# Reshaping a nanobody against HapK

The starting design is a 126-residue nanobody modelled against the REDY-like protein HapK from Pseudomonadota. All structures and outcomes here are computed predictions, with no experimental measurement of binding behind them.

Target sequence: MARQVLLLTYTPRSDVDLDAYHSWLREVDNPFFNGRPAVHRYVNYRVTGAVLGSERFTHFDLLEIEGSGGAGAVFGDPEIARFARDWVRLWGADPDPDSPDQSVNYHVLECEAVAWPVR

Starting nanobody: QVQLQESGGGLVAAGGSLRLSCAASGNTFIIYEMGWYRQAPGKERELVASINSRGNTDYADSVKGRFTISRDNAKNTVYLAMASLKPEDTAVYYCAAFAPELDARGRPLPVFIMYWGQGTQVTVSS

Structure prediction before any mutation:
């Protein structure tokens, strides 16, 4: 059975202290999500540069979902909703009223594996 | 915020059929999941059927084989075809949408909530 994955891409607000944000990811965010029943494995990444192309976001998370429930299994948890409100308040992407691409610079993408390693 | 408008409820004899519909308005983005819940007097609201934006469905065991949910993503509208209705299907049926909460300017936040319609009564006479 192929595991479902959420790809979460985002850029924290421009006034965020990144060291503080990364400490919060290690101490609060990562343990919280990895403790949720719907979450198999959750890893936070920082983009360190573009080898080719342009940086569209500074951070992304990979969230492997336990079972087959998709994004609804994760985001339907009231504790995750409460946690997400805290993220928006503390770190969230700037709402940019003039941005044609993003009203909040945060994307949640539902993914499936297309190929899986044989060995 | 997302607003939901149900239609199609009413009184029907046991064994009959009804078709409920629900249109979402208030934003043009795709709603992740829409569905129907029901609440009979003295009971808790329970899931009847749901369908996500990719067409994956979930049904309560009590309605499998009798009810069919479908969705028109372009219209953000969900439908519930109910067949072989029984008196125990009598309830207020609520449309629900699982979608981002909106900020003051109507833009989606990375917080997902359940939006609810006002409900439509379905009564199945024996």
């Amino acid at each position: 059975m192929a595991r479902q994955v959420l790809l979460l891409t985002y850029t924290p607000r421009s006034d965020v202290d990144l060291d503080a944000y990364h400490s919060w990811l290690r101490e609060v965010d990562n343990p919280f999500f990895n403790g949720r029943p719907a979450v198999h494995r959750y890893v936070n990444y920082r983009v360190t540069g573009a080898v080719l192309g342009s940086e569209r976001f500074t951070h992304f998370d990979l969230l492997e979902i336990e079972g087959s429930g998709g994004a609804g299994a994760v985001f339907g948890d009231p504790e995750i909703a409460r946690f997400a409100r805290d993220w928006v308040r503390l770190w969230g992407a700037d709402p940019d009223p003039d941005s044609p691409d993003q009203s909040v610079n945060y994307h949640v993408l539902e993914c499936e594996a297309v190929a899986w390693p044989v060995r | 915020q997302v607003q939901l408008q149900e239609s199609g409820g009413g009184l029907v004899a046991a064994g009959g059929s009804l078709r409920l519909s629900c249109a979402a308005s208030g934003n043009t983005f795709i709603i992740y999941e829409m569905g129907w819940y029901r609440q009979a007097p003295g009971k808790e609201r329970e899931l009847v059927a749901s369908i996500n934006s990719r067409g994956n469905t979930d049904y309560a065991d009590s309605v499998k084989g009798r009810f069919t949910i479908s969705r028109d993503n372009a219209k953000n509208t969900v439908y519930l075809a109910m067949a072989s209705l029984k008196p125990e299907d009598t309830a207020v049926y609520y449309c629900a949408a699982f979608a981002p909460e909106l900020d003051a300017r109507g833009r989606p936040l990375p917080v997902f909530i359940m939006y609810w319609g006002q409900g439509t009564q379905v009564t199945v006479s024996s």

Numbering runs sequentially along each chain rather than by an antibody scheme. CDR3 makes most of the starting contacts: Phe98, Pro110, Val111 and Phe112 lie against a largely helical surface of HapK, and Glu101 forms a salt bridge with HapK's Arg85. In CDR1, Tyr32 hydrogen-bonds to the target's Glu110 and the backbone of its Ala71 and Gly72.

Each mutant is compared with the parent sequence, the best design up to that point.

## 1. What does F98L do?

Phe98 rests against HapK's Phe75 and Gly76. With leucine, predicted affinity increases greatly, and the change is kept. Leu98 retains both partners and Pro110 and Val111 extend their packing, though Tyr32 loses its bond to the target's Gly72. A smaller hydrophobic side chain may let CDR3 settle closer.

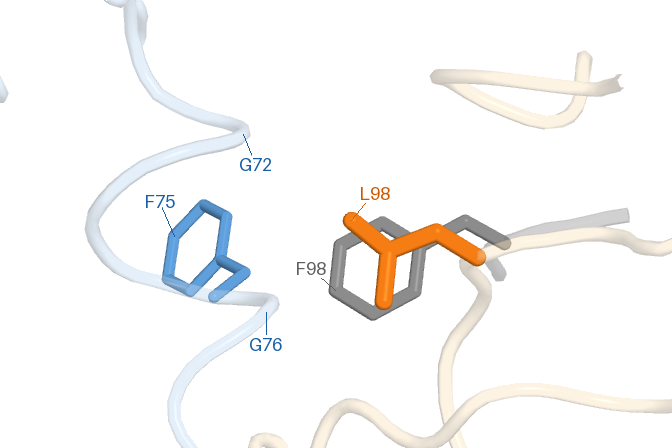
F98L beside HapK's Gly72, Phe75 and Gly76, with the old side chain gray, the new one orange and target residues blue. Only one of the repeated predictions is pictured each time, with dashes for its possible hydrogen bonds; only those that persist from model to model count as bonds in the text.

## 2. How does L98V/P108A/P110S/V111P fare?

In CDR3, Leu98 touches the target's Phe75, Pro108 its Ser103, Pro110 its Trp87, Val88, Val104 and Tyr106, and Val111 its Ala81, Ala84 and Arg85. The mutant ranks far lower and cannot be placed reliably. Lost hydrophobic packing or altered loop shape could be responsible.

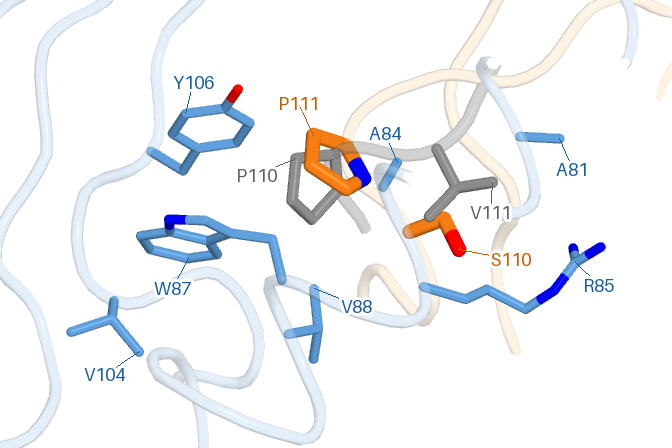
V111P and P110S near HapK's Ala84, Trp87 and Val88.

## 3. What about T28H/R54F/P110I/V111W?

Thr28 in CDR1 has no lasting contact, Arg54 in CDR2 pairs with HapK's Glu110, and Pro110 and Val111 sit against a target helix. Predicted affinity decreases sharply, leaving no trustworthy pose. The mutant both removes a salt bridge and adds bulk, and either might matter.

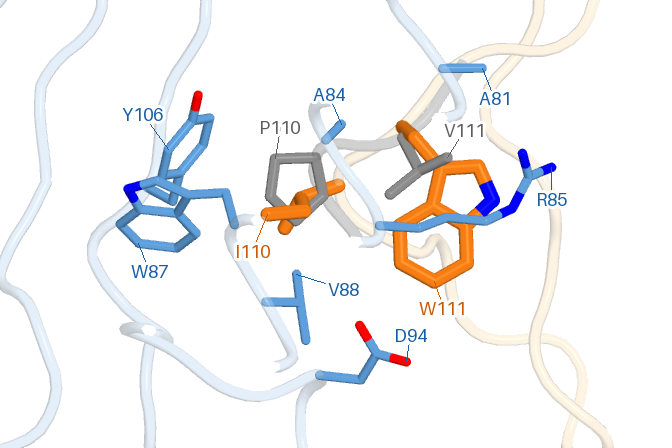
P110I and V111W near HapK's Ala84, Val88 and Tyr106.

## 4. What follows from F112Y?

Phe112 leans on the target's Phe75. Adding a hydroxyl is predicted to impair binding severely. Tyr112 still touches Phe75, so the contacts do not explain the drop; burying a polar group may be costly here.

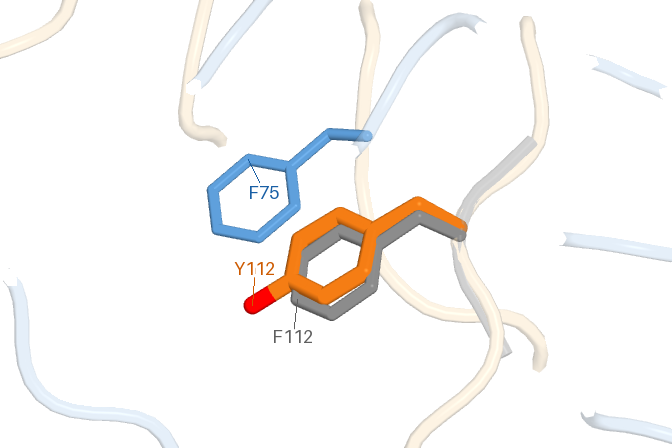
F112Y beside HapK's Phe75.

## 5. Where does R54Y/E101A/P110L/F112L rank?

Arg54 and Glu101 form salt bridges with HapK's Glu110 and Arg85, while Pro110 meets its Val88 and Phe112 its Phe75. The mutant ranks much lower, with an uncertain position on the target. Removing both charge pairs while reshaping the hydrophobic contacts is probably too disruptive.

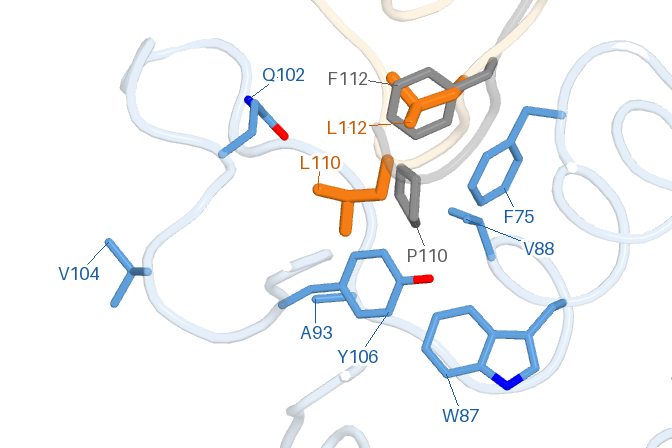
P110L and F112L near HapK's Phe75, Trp87 and Tyr106.

## 6. How does T28L/Y32F/L98D/V111M compare?

Thr28 has no regular partner, Tyr32 bonds to HapK's Ala71 and Glu110, and Leu98 and Val111 contact its helices. Predicted affinity decreases steeply, and no convincing complex emerges. A charge beside the target's Phe75 is one suspect among the four changes.

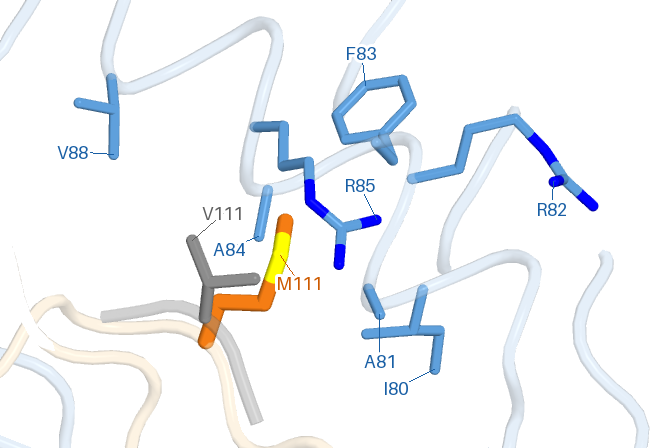
V111M, overlaid on the parent's pose, near HapK's Ala81, Ala84 and Arg85.

## 7. What happens with R107Q/F112Y?

Arg107 in CDR3 lies along HapK's loop residues Gln102 and Ser103, and Phe112 against its Phe75. The pair ranks far lower. Gln107 keeps only the Ser103 contact and Tyr112 stays on Phe75. Since F112Y alone produces a large drop, the glutamine's effect is unclear.

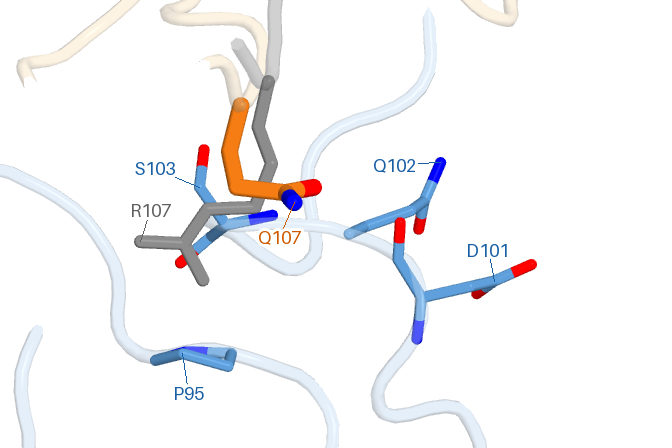
R107Q near HapK's Asp101, Gln102 and Ser103.

## 8. What is the effect of E101S/P110Q?

Glu101 pairs with the target's Arg85, and Pro110 nestles against its Trp87, Val88, Val104 and Tyr106. These changes are predicted to impair binding greatly, and the pose becomes doubtful. Serine cannot form the salt bridge, and polar glutamine probably suits the hydrophobic patch poorly.

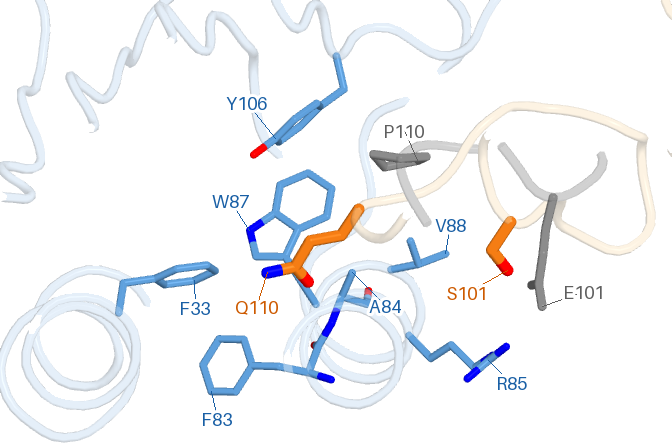
P110Q and E101S, overlaid on the parent's pose, near HapK's Arg85, Trp87 and Val88.

## 9. How does Y32F/L98F/P110F/F112G turn out?

Tyr32 bonds to HapK's Ala71 and Glu110, Leu98 and Phe112 share its Phe75, and Pro110 adjoins its Val88. The mutant ranks much lower, without a dependable pose. It undoes F98L and strips away the side chain at 112, both plausible contributors.

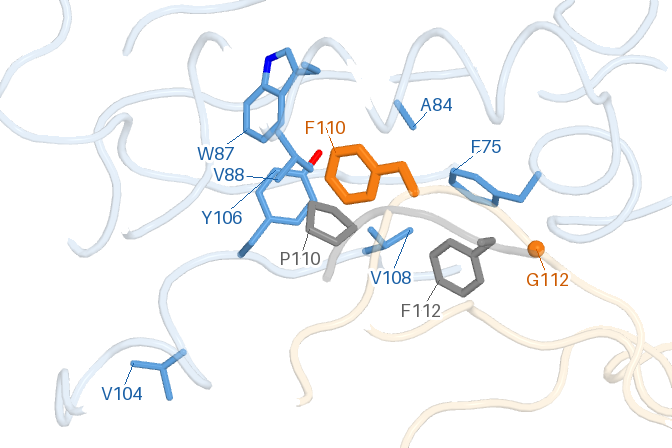
P110F and F112G near HapK's Phe75, Val88 and Tyr106.

## 10. What comes of A104S/P108L?

Within CDR3, Ala104 has no stable contact and Pro108 touches the target's Ser103. Predicted affinity increases markedly, and both changes carry forward.

Ser104 still lacks a partner, but Leu108 makes backbone hydrogen bonds with the backbone of HapK's Asp101 and Ser103. Elsewhere, Glu33 bonds to the target's Gly72 backbone and Asn52 to its Glu110, although Glu33 also nears that like charge and Leu98 leaves the target's Gly76. The backbone NH that proline lacks may help, but the two changes are not tested separately.

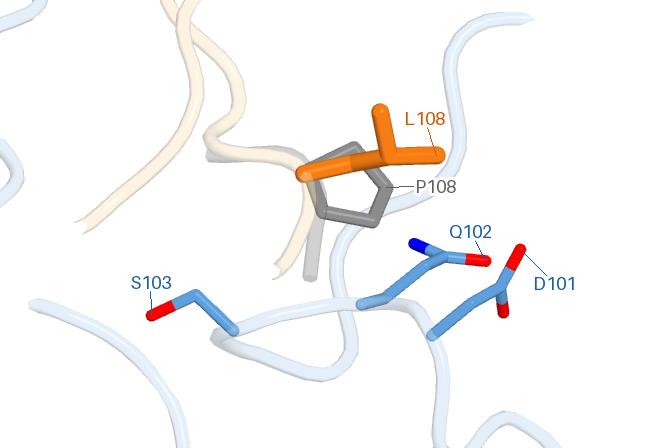
P108L beside HapK's Asp101, Gln102 and Ser103.

## 11. What does Y59S/R107P/L108K/P110V do?

Tyr59 in CDR2 grazes HapK's Ser68, Arg107 and Leu108 follow its loop from Asp101 to Ser103, and Pro110 meets its Val88. The mutant ranks far lower and finds no clear placement. Moving proline within CDR3 may distort the stretch facing that loop.

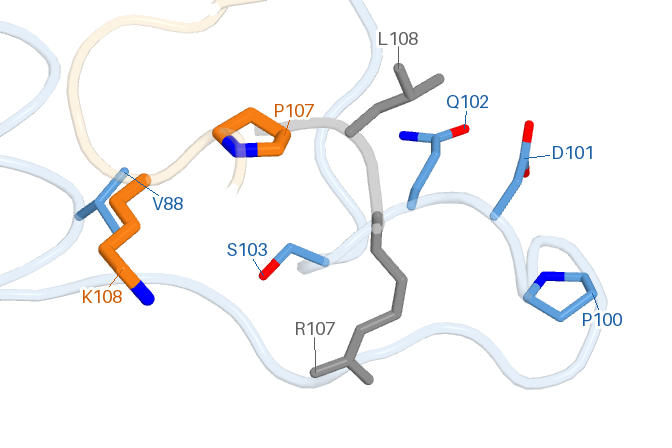
R107P and L108K, overlaid on the parent's pose, near HapK's Asp101, Gln102 and Ser103.

## 12. How does D58T/L109G fare?

Asp58 in CDR2 touches HapK's Ser68 and bonds to its Gly69 backbone, while Leu109 in CDR3 covers its Ser103. Predicted affinity decreases substantially. Thr58 makes no lasting contact and Gly109 only brushes Ser103. An added backbone bond from Leu108 to that serine apparently cannot compensate.

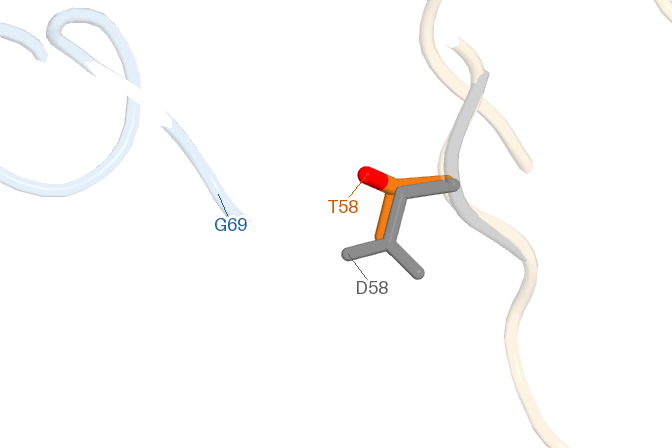
D58T near HapK's Gly69, with the parent overlaid on the new pose.

## 13. What about D103S/F112Q?

The nanobody's Asp103 hydrogen-bonds to HapK's Ser103, and Phe112 now contacts the target's Phe75 and Val108. The mutant is predicted to impair binding heavily, and its pose is unreliable. As with tyrosine, polarity at 112 may be unwelcome, though D103S could contribute.

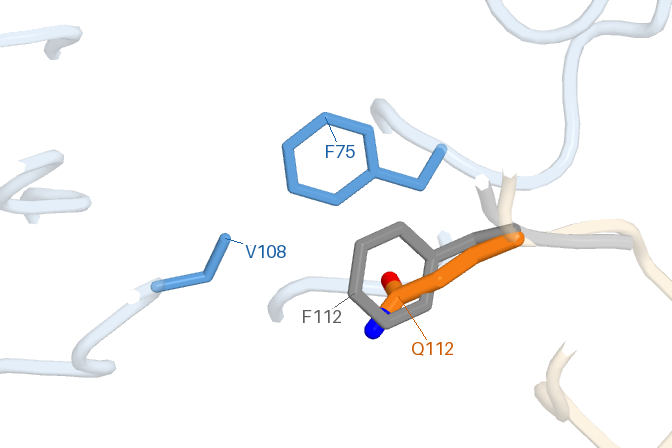
F112Q, overlaid on the parent's pose, near HapK's Phe75 and Val108.

## 14. Where does I30T/Y32V/D58N/R105T rank?

Ile30 in CDR1 and Arg105 in CDR3 have no consistent partners. Tyr32 touches HapK's Ala71 and bonds to its Glu110, and Asp58 contacts its Ser68 and Gly69. The mutant ranks higher and becomes the parent sequence.

Thr30, Val32 and Thr105 make no steady contacts, so the tyrosine appears dispensable in this combination. Asn58 stays against the target's Gly69 and hydrogen-bonds to its Gln4. That bond may help, but no change can be credited alone.

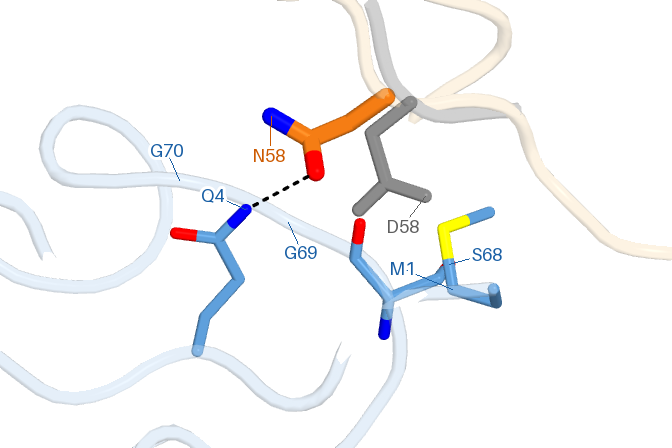
D58N near HapK's Gln4, Ser68 and Gly69.

## 15. How does N58Q/L98V/P110L/V111A compare?

Asn58 bonds to the target's Gln4, Leu98 meets its Ala71, Gly72 and Phe75, Pro110 its Val88, and Val111 its Ala84. Predicted affinity decreases drastically, with no credible pose. Shortening the side chains at 98 and 111 may leave gaps, among other possible causes.

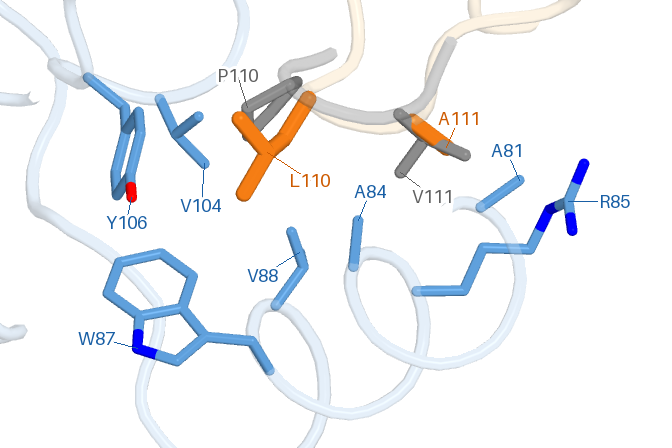
P110L and V111A near HapK's Ala84, Val88 and Tyr106.

## 16. What is the effect of L108P?

Leu108 bonds through its backbone to HapK's Asp101 and Ser103 and touches its Gln102. Restoring proline leaves predicted affinity about the same, and the parent sequence stays. Pro108 keeps only a backbone bond to Ser103. The other contacts seem inessential here, which weakens the case for crediting leucine with the gain in mutant 10.

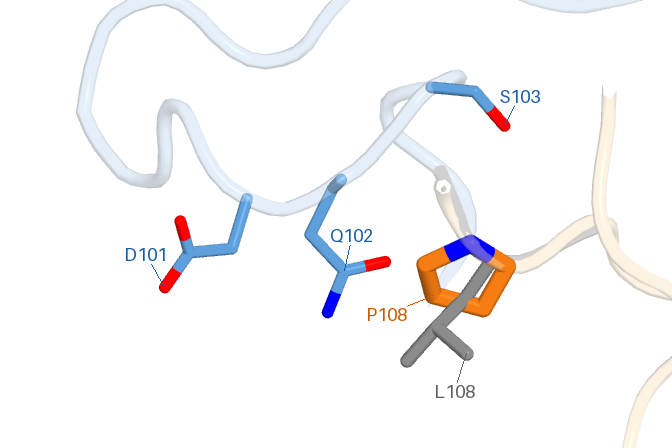
L108P beside HapK's Asp101, Gln102 and Ser103.

## 17. What happens with L108I?

Leu108 again starts against the target's Asp101, Gln102 and Ser103. The mutant ranks about level with the parent sequence, which is retained. Ile108 reproduces the backbone bonds and the Gln102 contact, suggesting that exact side-chain shape matters little here.

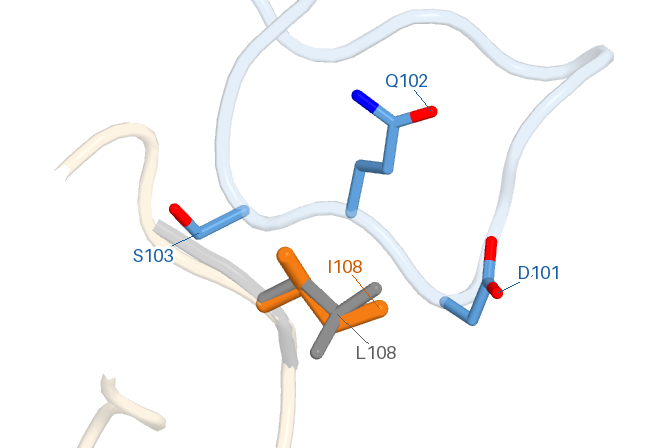
L108I beside HapK's Asp101, Gln102 and Ser103.

## 18. How does F112Y/M114L turn out?

Phe112 touches HapK's Phe75 and Val108, and Met114, also in CDR3, its Gly72 and Gly76. The mutant ranks far lower. Tyr112 loses the Val108 contact, Leu114 the Gly72 contact, and Leu108 its touch on the target's Gln102. Given the earlier results, the tyrosine may suffice to explain the drop.

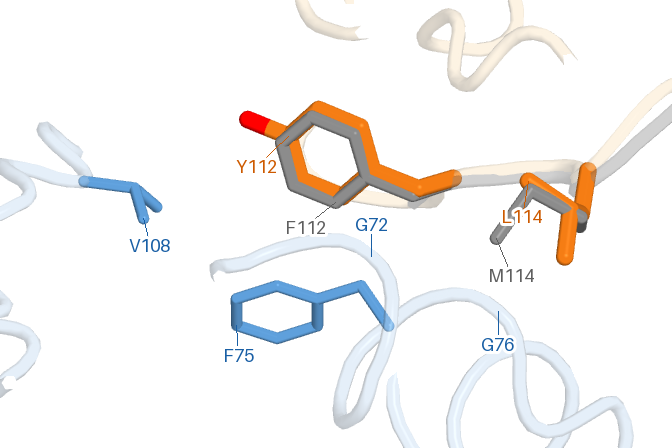
F112Y and M114L near HapK's Gly72, Phe75, Gly76 and Val108.

## What does HapK want from a binder?

The best design overall is mutant 14, carrying I30T/Y32V/D58N/F98L/A104S/R105T/P108L. It ranks far higher than the start, and its interface is predicted with confidence.

Final nanobody: QVQLQESGGGLVAAGGSLRLSCAASGNTFTIVEMGWYRQAPGKERELVASINSRGNTNYADSVKGRFTISRDNAKNTVYLAMASLKPEDTAVYYCAALAPELDSTGRLLPVFIMYWGQGTQVTVSS

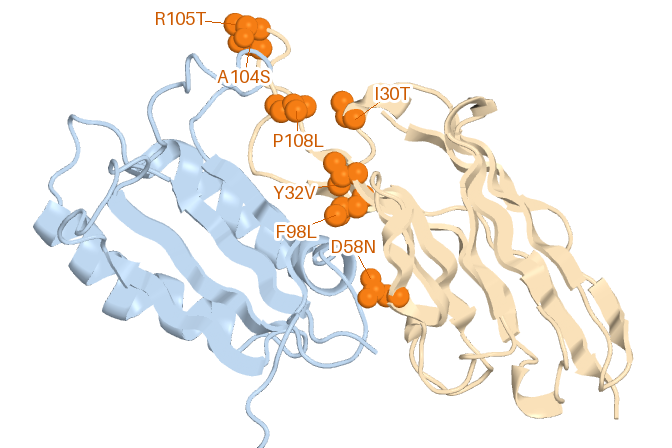
The final complex, with HapK pale blue, the nanobody pale orange and side chains that differ from the start as orange spheres.

The predictions favor a hydrophobic CDR3 surface. Around HapK's Phe75, they prefer leucine to phenylalanine at 98 and phenylalanine to tyrosine at 112, each shown by a single change. Pro110 fits against the target's Val88, Val104 and Tyr106, and Val111 against its Ala81, Ala84 and Arg85. Every mutant altering either ranks far lower, though always with other changes present.

Polar contacts surround this core in the model: Glu101 pairs with HapK's Arg85, Asn52 bonds to its Glu110, Asn58 to its Gln4, and Glu33 to its Ala71 and Gly72 backbone. Arg107, Leu108 and Leu109 line the target's loop around Ser103, where position 108 accepts leucine, isoleucine or proline about equally.

The predictions argue against polar groups at 112, giving up the Glu101 salt bridge, and remodelling several core CDR3 contacts at once.